Q: What is the target, and where does the binder sit?

A: It is a transposase zinc-ribbon domain-containing protein from Methanocaldococcaceae, possibly just one domain of it. The binder, a nanobody, sits against the N-terminal helices, the loop between them and a helix further along the chain. Every structure and outcome here is computed, and none has been checked by experiment.

Q: These are the sequences, numbered sequentially rather than by an antibody scheme.

Target: MSVEVYKLFIPKDEECIEVIRRVRWGNGYICPYCGSKDVVLKGKERRKPYIQRYRCNSCKRHFNDLTGTIFAKKRITLGEMFYIAKNLGNSSINQMSKELGRDYRTVHSFAKEIMELSEKDNLLKKLLEKNWR

Starting nanobody: EVQLVESGGGLVQAGESLRLSCAASGSISGNYVMGWYRQPPGKQREGVAAISPNGQMYYAESVKGRFAISKANAKNTVYLQMNSLRPEDTAVYYCKVLVDGLLYWGQGTQVTVSS

The predicted pose of the binder on its target:
Amino acid sequence: MSVEVYKLFIPKDEECIEVIRRVRWGNGYICPYCGSKDVVLKGKERRKPYIQRYRCNSCKRHFNDLTGTIFAKKRITLGEMFYIAKNLGNSSINQMSKELGRDYRTVHSFAKEIMELSEKDNLLKKLLEKNWR
Amino acid sequence: EVQLVESGGGLVQAGESLRLSCAASGSISGNYVMGWYRQPPGKQREGVAAISPNGQMYYAESVKGRFAISKANAKNTVYLQMNSLRPEDTAVYYCKVLVDGLLYWGQGTQVTVSS
């Protein structure tokens, strides 16, 4: 039953993507490949319809809300990634693995990525702030 | 921005009761989860109790039957009634809130149970 307490605090993917969108695109869309602001919306991802797709008119490349972030193309869910990011100074890898029902190596690998990028990545810095805006 | 203020901690003897409160400042709209976790001396933190947006309550096995969580939605406040306290319940108790994909927690309140 203590597992159920932890599960309630795993953020929903749909809410996490809104946080990411607010941080990344609060001052307008920017192509992660070329830096152009000339970006158009291209609908939603098929399997995760809360994720917005875009196309850059300058370089013609397609991207989504996660492209170029630590959160792209991960086996764990976006909510689980937020959980790890927020609890990393306060819980061991082993404890988080138990809480999420994920194997140790999976959680450890992502936690290491967070620690390596925490001072370099603006999105991650915002997410790691104690009181997010 | 959400700020959490815990209160109600203190020093009590085994078998006594305490009631913790956690008030969320500001306007919180939408569905939120509120709950408590604790960090005993020299140990990892652990979940204690939580209440879901629909009012469903969850407890750690070590506190079932002794602790009761409740909330006052109009006040954005969660309570933890702690009965039949034991020395092993000694910990810093932290309020935790999940709202709109964001986690917040308070500074904690000390609970010390002497034998």
């Amino acid at each position: 039953m203590s597992v159920e307490v932890y599960k309630l605090f795993i953020p929903k993917d749909e809410e996490c993507i809104e946080v990411i969108r607010r941080v990344r695109w609060g001052n307008g869309y920017i192509c992660p490949y070329c830096g152009s602001k000339d970006v158009v919306l291209k609908g939603k991802e098929r399997r995760k319809p809360y994720i917005q797709r875009y196309r850059c008119n300058s370089c013609k490349r397609h991207f989504n809300d996660l492209t170029g972030t630590i959160f792209a193309k991960k086996r764990i869910t976006l909510g689980e990634m937020f959980y790890i990011a927020k609890n990393l100074g306060n819980s061991s890898i082993n404890q988080m693995s138990k809480e999420l029902g994920r194997d140790y190596r999976t959680v450890h690998s992502f936690a290491k990525e967070i620690m390596e990028l925490s001072e370099k990545d603006n999105l991650l810095k915002k997410l790691l702030e104690k009181n997010w805006r | 921005e959400v700020q959490l203020v815990e209160s109600g901690g203190g020093l009590v003897q085994a078998g006594e009761s305490l009631r913790l409160s956690c008030a969320a400042s500001g306007s919180i709209s939408g569905n939120y989860v509120m709950g408590w976790y604790r960090q005993p001396p020299g140990k990892q933190r652990e979940g204690v109790a939580a209440i879901s947006p629909n009012g469903q309550m969850y407890y750690a096995e070590s506190v079932k039957g002794r602790f009761a969580i409740s909330k006052a939605n109009a006040k954005n406040t969660v309570y933890l009634q702690m009965n039949s306290l034991r020395p092993e319940d000694t910990a810093v108790y932290y309020c935790k809130v999940l709202v709109d994909g964001l986690l917040y927690w308070g500074q904690g309140t000390q609970v010390t149970v002497s034998s």

The start is our working design. What happens with Y to L at position 59 and L to R at position 102?

A: Binder Y59 grazes target S2 and V5, while L102 rests on target V19 and W132. The variant is predicted to bind more weakly. It has no reliable pose, but a charge beside those hydrophobic residues may be unwelcome.

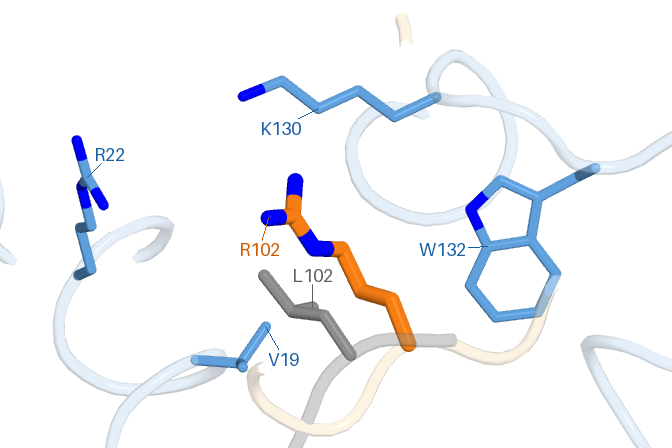
L to R at position 102 is shown near target V19 and W132, with the old side chain gray, the new one orange and target residues blue. Here and below, any dashes link polar atoms that lie close in one sampled model; a bond that most other predictions lack is treated as absent in the text.

Q: What about A to K at position 50 with L to F at position 98?

A: Both original residues pack against target F9, and L98 also meets P11. The modelled interaction gets much weaker. No convincing pose emerges; larger side chains plausibly crowd F9.

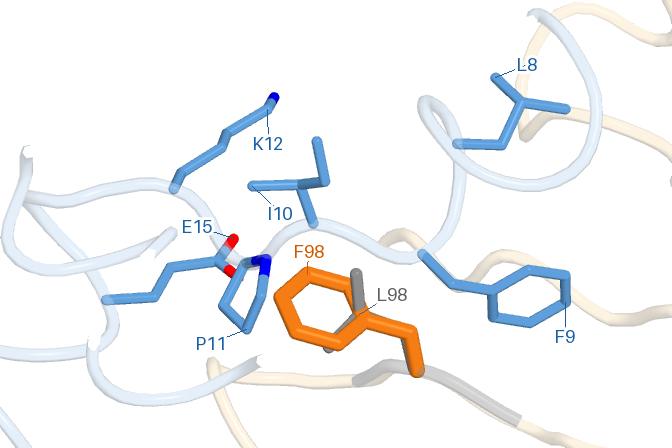
L to F at position 98 is laid onto the earlier pose, near target F9 and P11.

Q: Suppose L to F at position 98 comes with D to L at position 100?

A: L98 covers target F9 and P11, and D100 lies near the like charge of target E15. This comes out far behind in the prediction, with an uncertain pose. Any relief from removing the repulsion is evidently not enough.

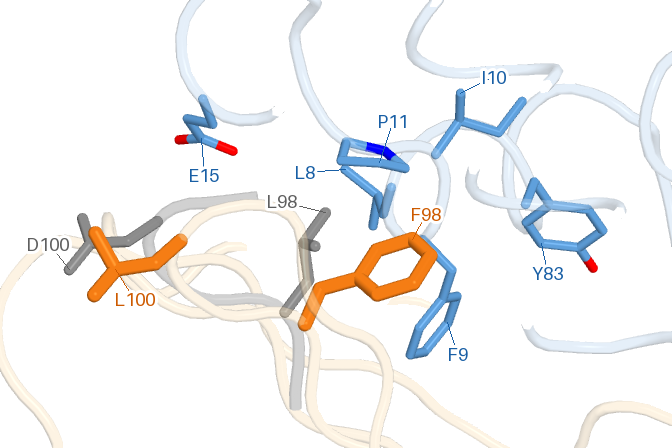
L to F at position 98 and D to L at position 100 appear with target F9, P11 and E15.

Q: And G to N at position 35, A to Y at position 50 and D to S at position 100?

A: G35 brushes target F9, A50 packs against it, and D100 neighbours target E15. The predicted effect is strongly negative. The placement is unreliable, though two small residues growing beside F9 suggests crowding.

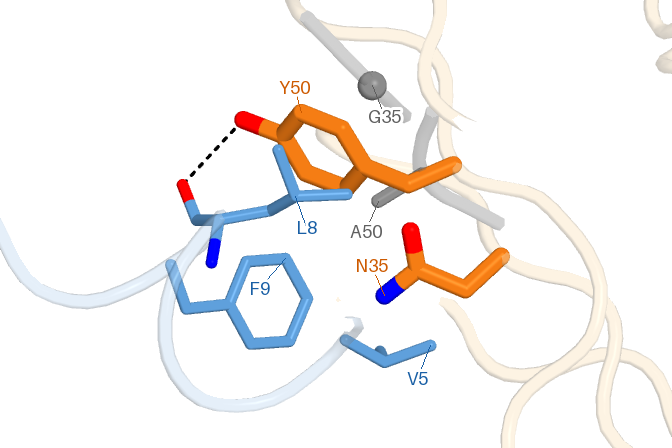
A to Y at position 50 and G to N at position 35 are drawn with target V5, L8 and F9.

Q: How does G to R at position 35 fare with L to F at position 103?

A: G35 only skims target F9, whereas L103 leans on target F9 and K86. Predicted binding is much weaker, and the pose is unsettled. Arginine may not fit where glycine sat, but either mutation could be responsible.

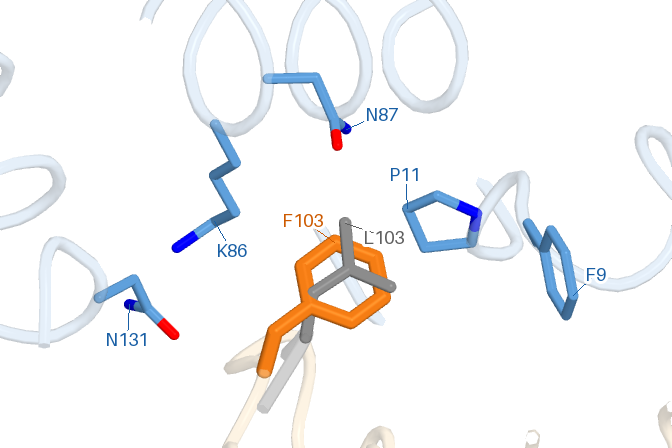
L to F at position 103 is shown with target F9, K86 and N87.

Q: Take V to A at position 33, K to R at position 96 and L to F at position 102.

A: V33 contacts target L8 and F9, K96 lies against F9, and L102 meets target V19 and W132. The variant comes out behind in the prediction. Without a dependable pose, the cause stays open.

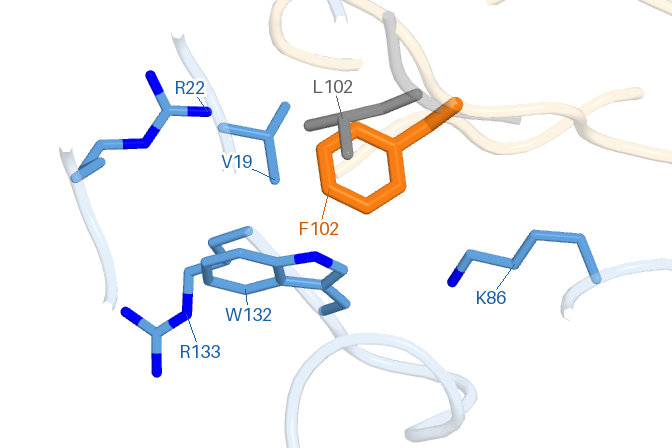
L to F at position 102 appears near target V19 and W132.

Q: What of A to S at position 50 and L to P at position 98?

A: A50 and L98 both touch target F9, with L98 reaching P11 too. The modelled interaction weakens sharply, leaving no trustworthy pose. Neither replacement is bulky, so lost hydrophobic contact or proline's backbone constraint is likelier than crowding.

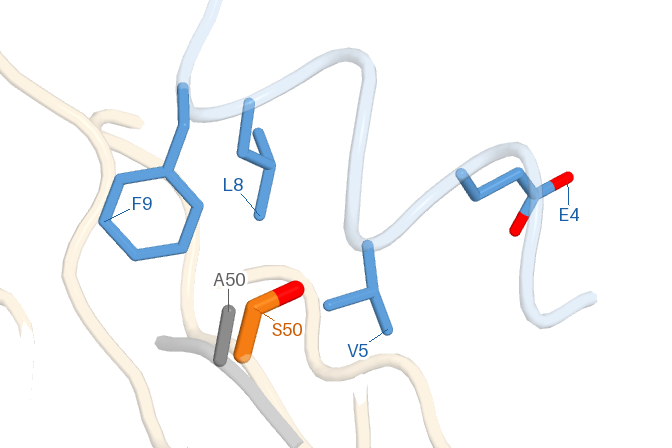
A to S at position 50 is laid onto the earlier pose, beside target L8 and F9.

Q: And Y to Q at position 58, L to P at position 98 and D to Q at position 100?

A: Y58 packs against target E4 and L8, L98 against F9 and P11, and D100 sits near target E15. This falls far behind in the prediction, again without a clear pose. Replacing L98 is a recurring suspect, although it never changes alone.

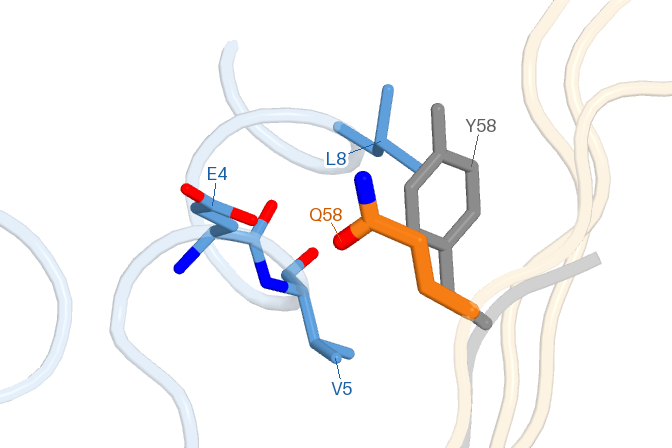
Y to Q at position 58 is shown with target E4, V5 and L8.

Q: What does Y to D at position 58 do alongside V to F at position 97?

A: Y58 rests on target E4 and L8, and V97 hardly reaches target F9. The predicted effect is negative. The pose is doubtful, but short aspartate may give up the ring's packing.

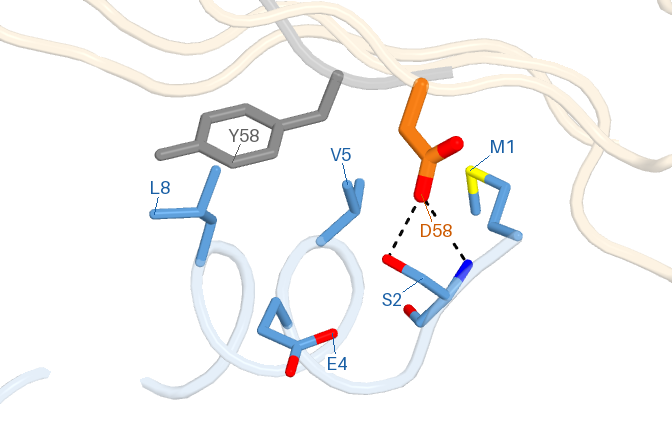
Y to D at position 58 appears with target E4, V5 and L8.

Q: How about V to T at position 33 and G to V at position 101?

A: V33 packs against target L8 and F9, while G101's backbone hydrogen-bonds to target E15. The variant is predicted to bind much more tightly and becomes the working design. T33 keeps the same partners, but V101 now nestles among target P11, E15, C16, V19, F82 and W132. Filling that largely hydrophobic hollow is the likely benefit, though binder framework residue R45 also gains polar contacts, including a salt bridge to target E99.

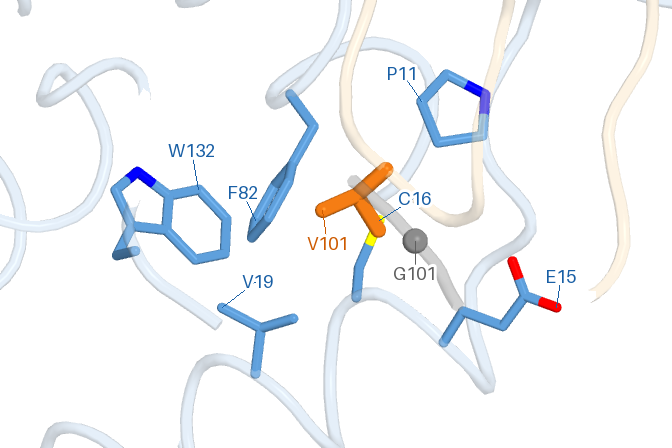
G to V at position 101 is shown among target P11, E15, C16, V19, F82 and W132.

Q: From there, what about T to L at position 33 and S to F at position 52?

A: T33 sits on target L8 and F9, and S52 grazes L8. The modelled interaction gets much weaker. L33 keeps both contacts and F52 packs against L8, but binder G47 loses backbone hydrogen bonds to target S2 and Y6, and R45 loses its salt bridge. The extra bulk may push the framework out of position.

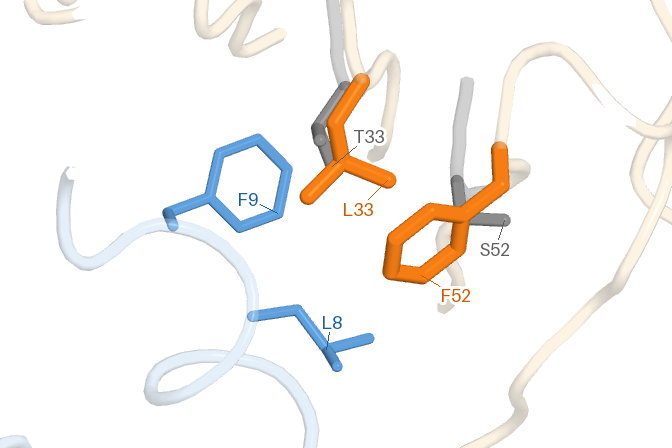
T to L at position 33 and S to F at position 52 are drawn with target L8 and F9.

Q: And S to T at position 52 with L to D at position 103?

A: S52 has only glancing contact with target L8; L103 now packs against target F9 and Y83. This comes out ahead in the prediction, so both mutations carry forward. T52 packs against L8, which T33 releases. D103 hydrogen-bonds to target N87 and, through its backbone, to K86, suggesting that this edge of the site suits a polar residue.

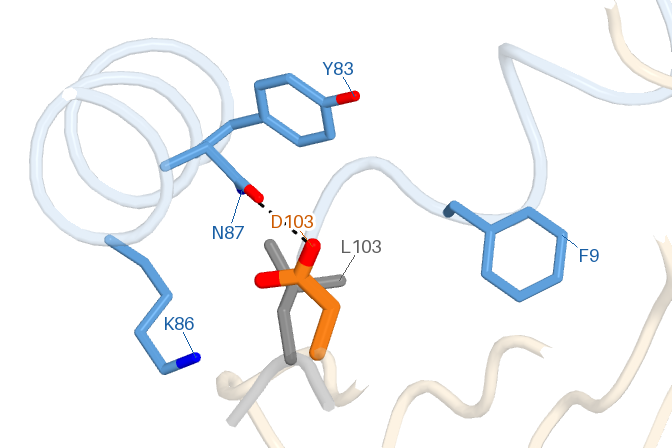
L to D at position 103 appears with target F9, Y83, K86 and N87.

Q: What follows from S to T at position 27 and K to F at position 96?

A: S27 brushes target R133, while K96 lies along target F9 and hydrogen-bonds to Y83. The predicted effect is large and negative. T27 makes no lasting contact, and F96 retains F9 but cannot make the hydrogen bond. Binder R45 and G47 also lose hydrogen bonds, so despite new polar contacts elsewhere, the rigid ring may fit less well than lysine.

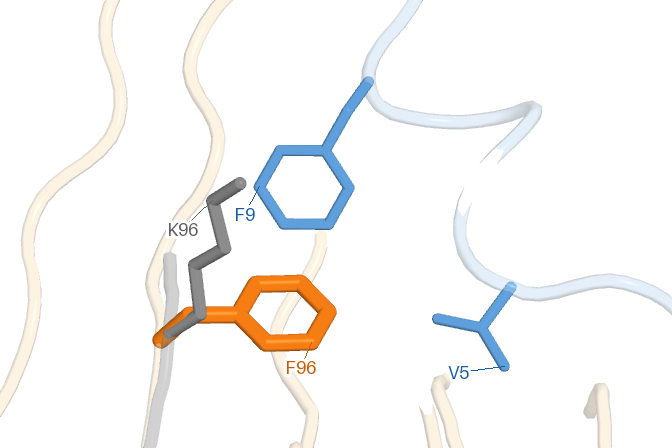
K to F at position 96 is shown near target V5 and F9, with the old binder laid onto the new pose.

Q: Consider Y to E at position 58, D to G at position 100 and L to V at position 102.

A: Y58 contacts target L8, D100 remains near target E15, and L102 packs against target K86 and W132. The modelled interaction gets stronger, making this the working design. E58 packs against target E4, V5 and L8 despite sharing E4's charge, while G100 and V102 barely reach the target. Binder T33 and A50 gain contact with L8, and V101 adds a backbone hydrogen bond to K86, although R45 loses polar contacts. Removing the repulsion with E15 may help, but the other replacements of D100 were in variants that fell behind, and no mutation is isolated.

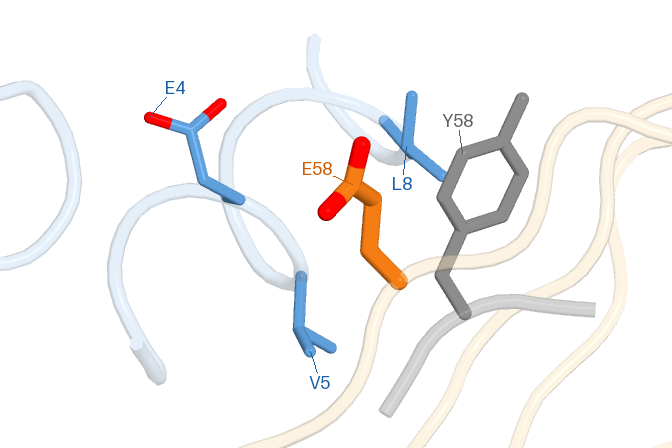
Y to E at position 58 is drawn with target E4, V5 and L8.

Q: What about K to R at position 96, L to W at position 98 and D to S at position 103?

A: K96 and L98 pack against target F9, L98 also touches P11, and D103 now forms a salt bridge with target K86. The variant is predicted to bind far more weakly. No firm pose results, but tryptophan could crowd F9, and serine cannot keep the salt bridge.

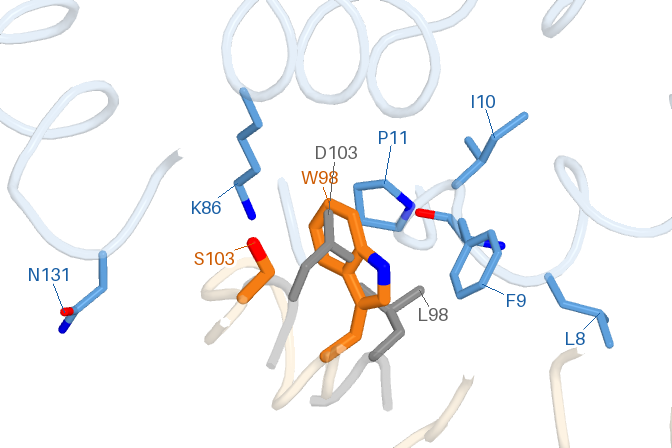
L to W at position 98 and D to S at position 103 appear with target F9, P11 and K86.

Q: And T to A at position 33 with V to A at position 101?

A: T33 touches target L8 and F9; V101 packs against target P11, E15, C16, V19 and F82, with its backbone bonded to K86. This comes out behind in the prediction. A33 keeps its partners, while A101 loses P11, V19 and the hydrogen bond. Alanine probably underfills the hollow.

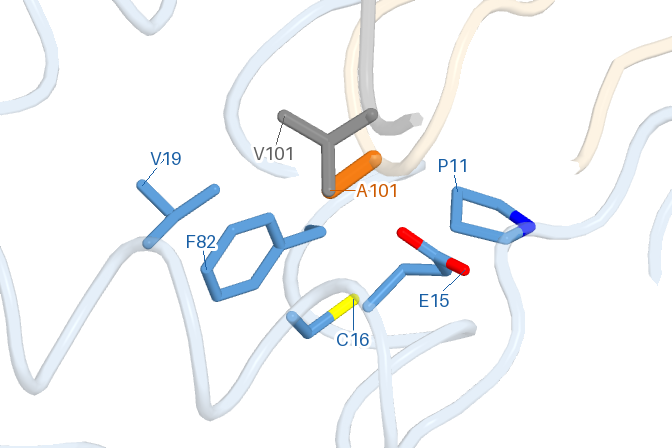
V to A at position 101 is shown among target P11, E15, C16, V19 and F82.

Q: What happens with V to L at position 97 and V to F at position 101?

A: V97 skims target F9, and V101 occupies that same hollow while bonding to target K86. The modelled interaction gets weaker. L97 has no consistent contact. F101 keeps the bond and gains target W132 but loses E15 and C16, so the ring may be too large to seat like valine.

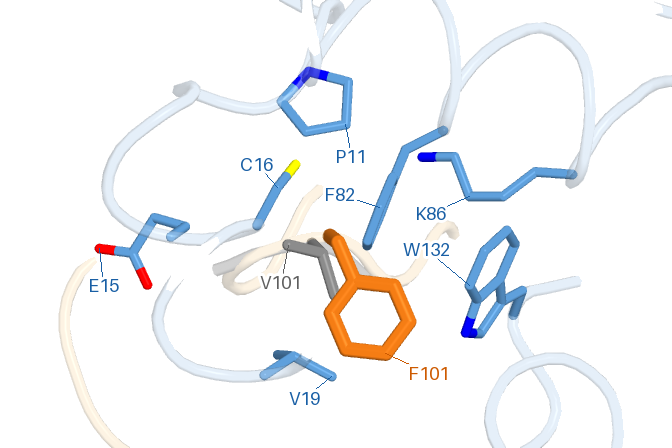
V to F at position 101 appears with target P11, E15, C16, V19, F82 and W132.

Q: Which design is best overall?

A: The working design carrying T33, T52, E58, G100, V101, V102 and D103. It is predicted to bind much more tightly than the start, with a confidently modelled interface.

Final nanobody: EVQLVESGGGLVQAGESLRLSCAASGSISGNYTMGWYRQPPGKQREGVAAITPNGQMEYAESVKGRFAISKANAKNTVYLQMNSLRPEDTAVYYCKVLVGVVDYWGQGTQVTVSS

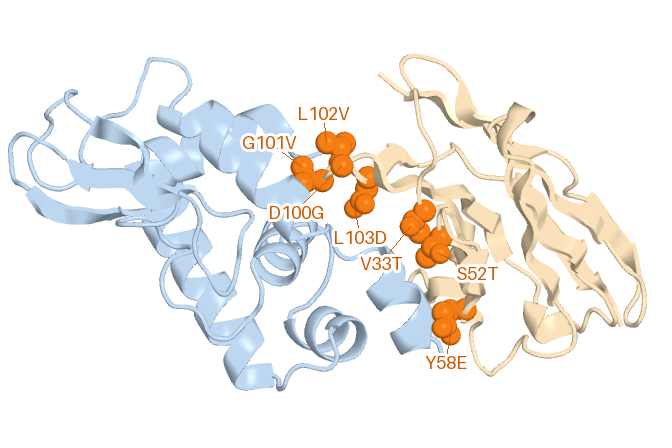
The final complex shows the target in pale blue and the binder in pale orange, with side chains that differ from the start as orange spheres.

Q: So what does this target want from a binder?

A: The predictions favor close packing around target L8 and F9, supplied by compact binder residues T33, A50 and T52 together with K96 and L98. They favor a medium-sized hydrophobic residue, valine, at binder position 101 for the hollow by target P11, C16, V19 and F82, and an acid at position 103 facing target K86. Binder E58 and framework residues Y37, G47 and A60 cover the target's first helix.

They disfavor added bulk around L8 and F9, replacing binder A50, K96 or L98, and either alanine or phenylalanine at position 101. Since the mutations always come in groups, each of these preferences is an inference.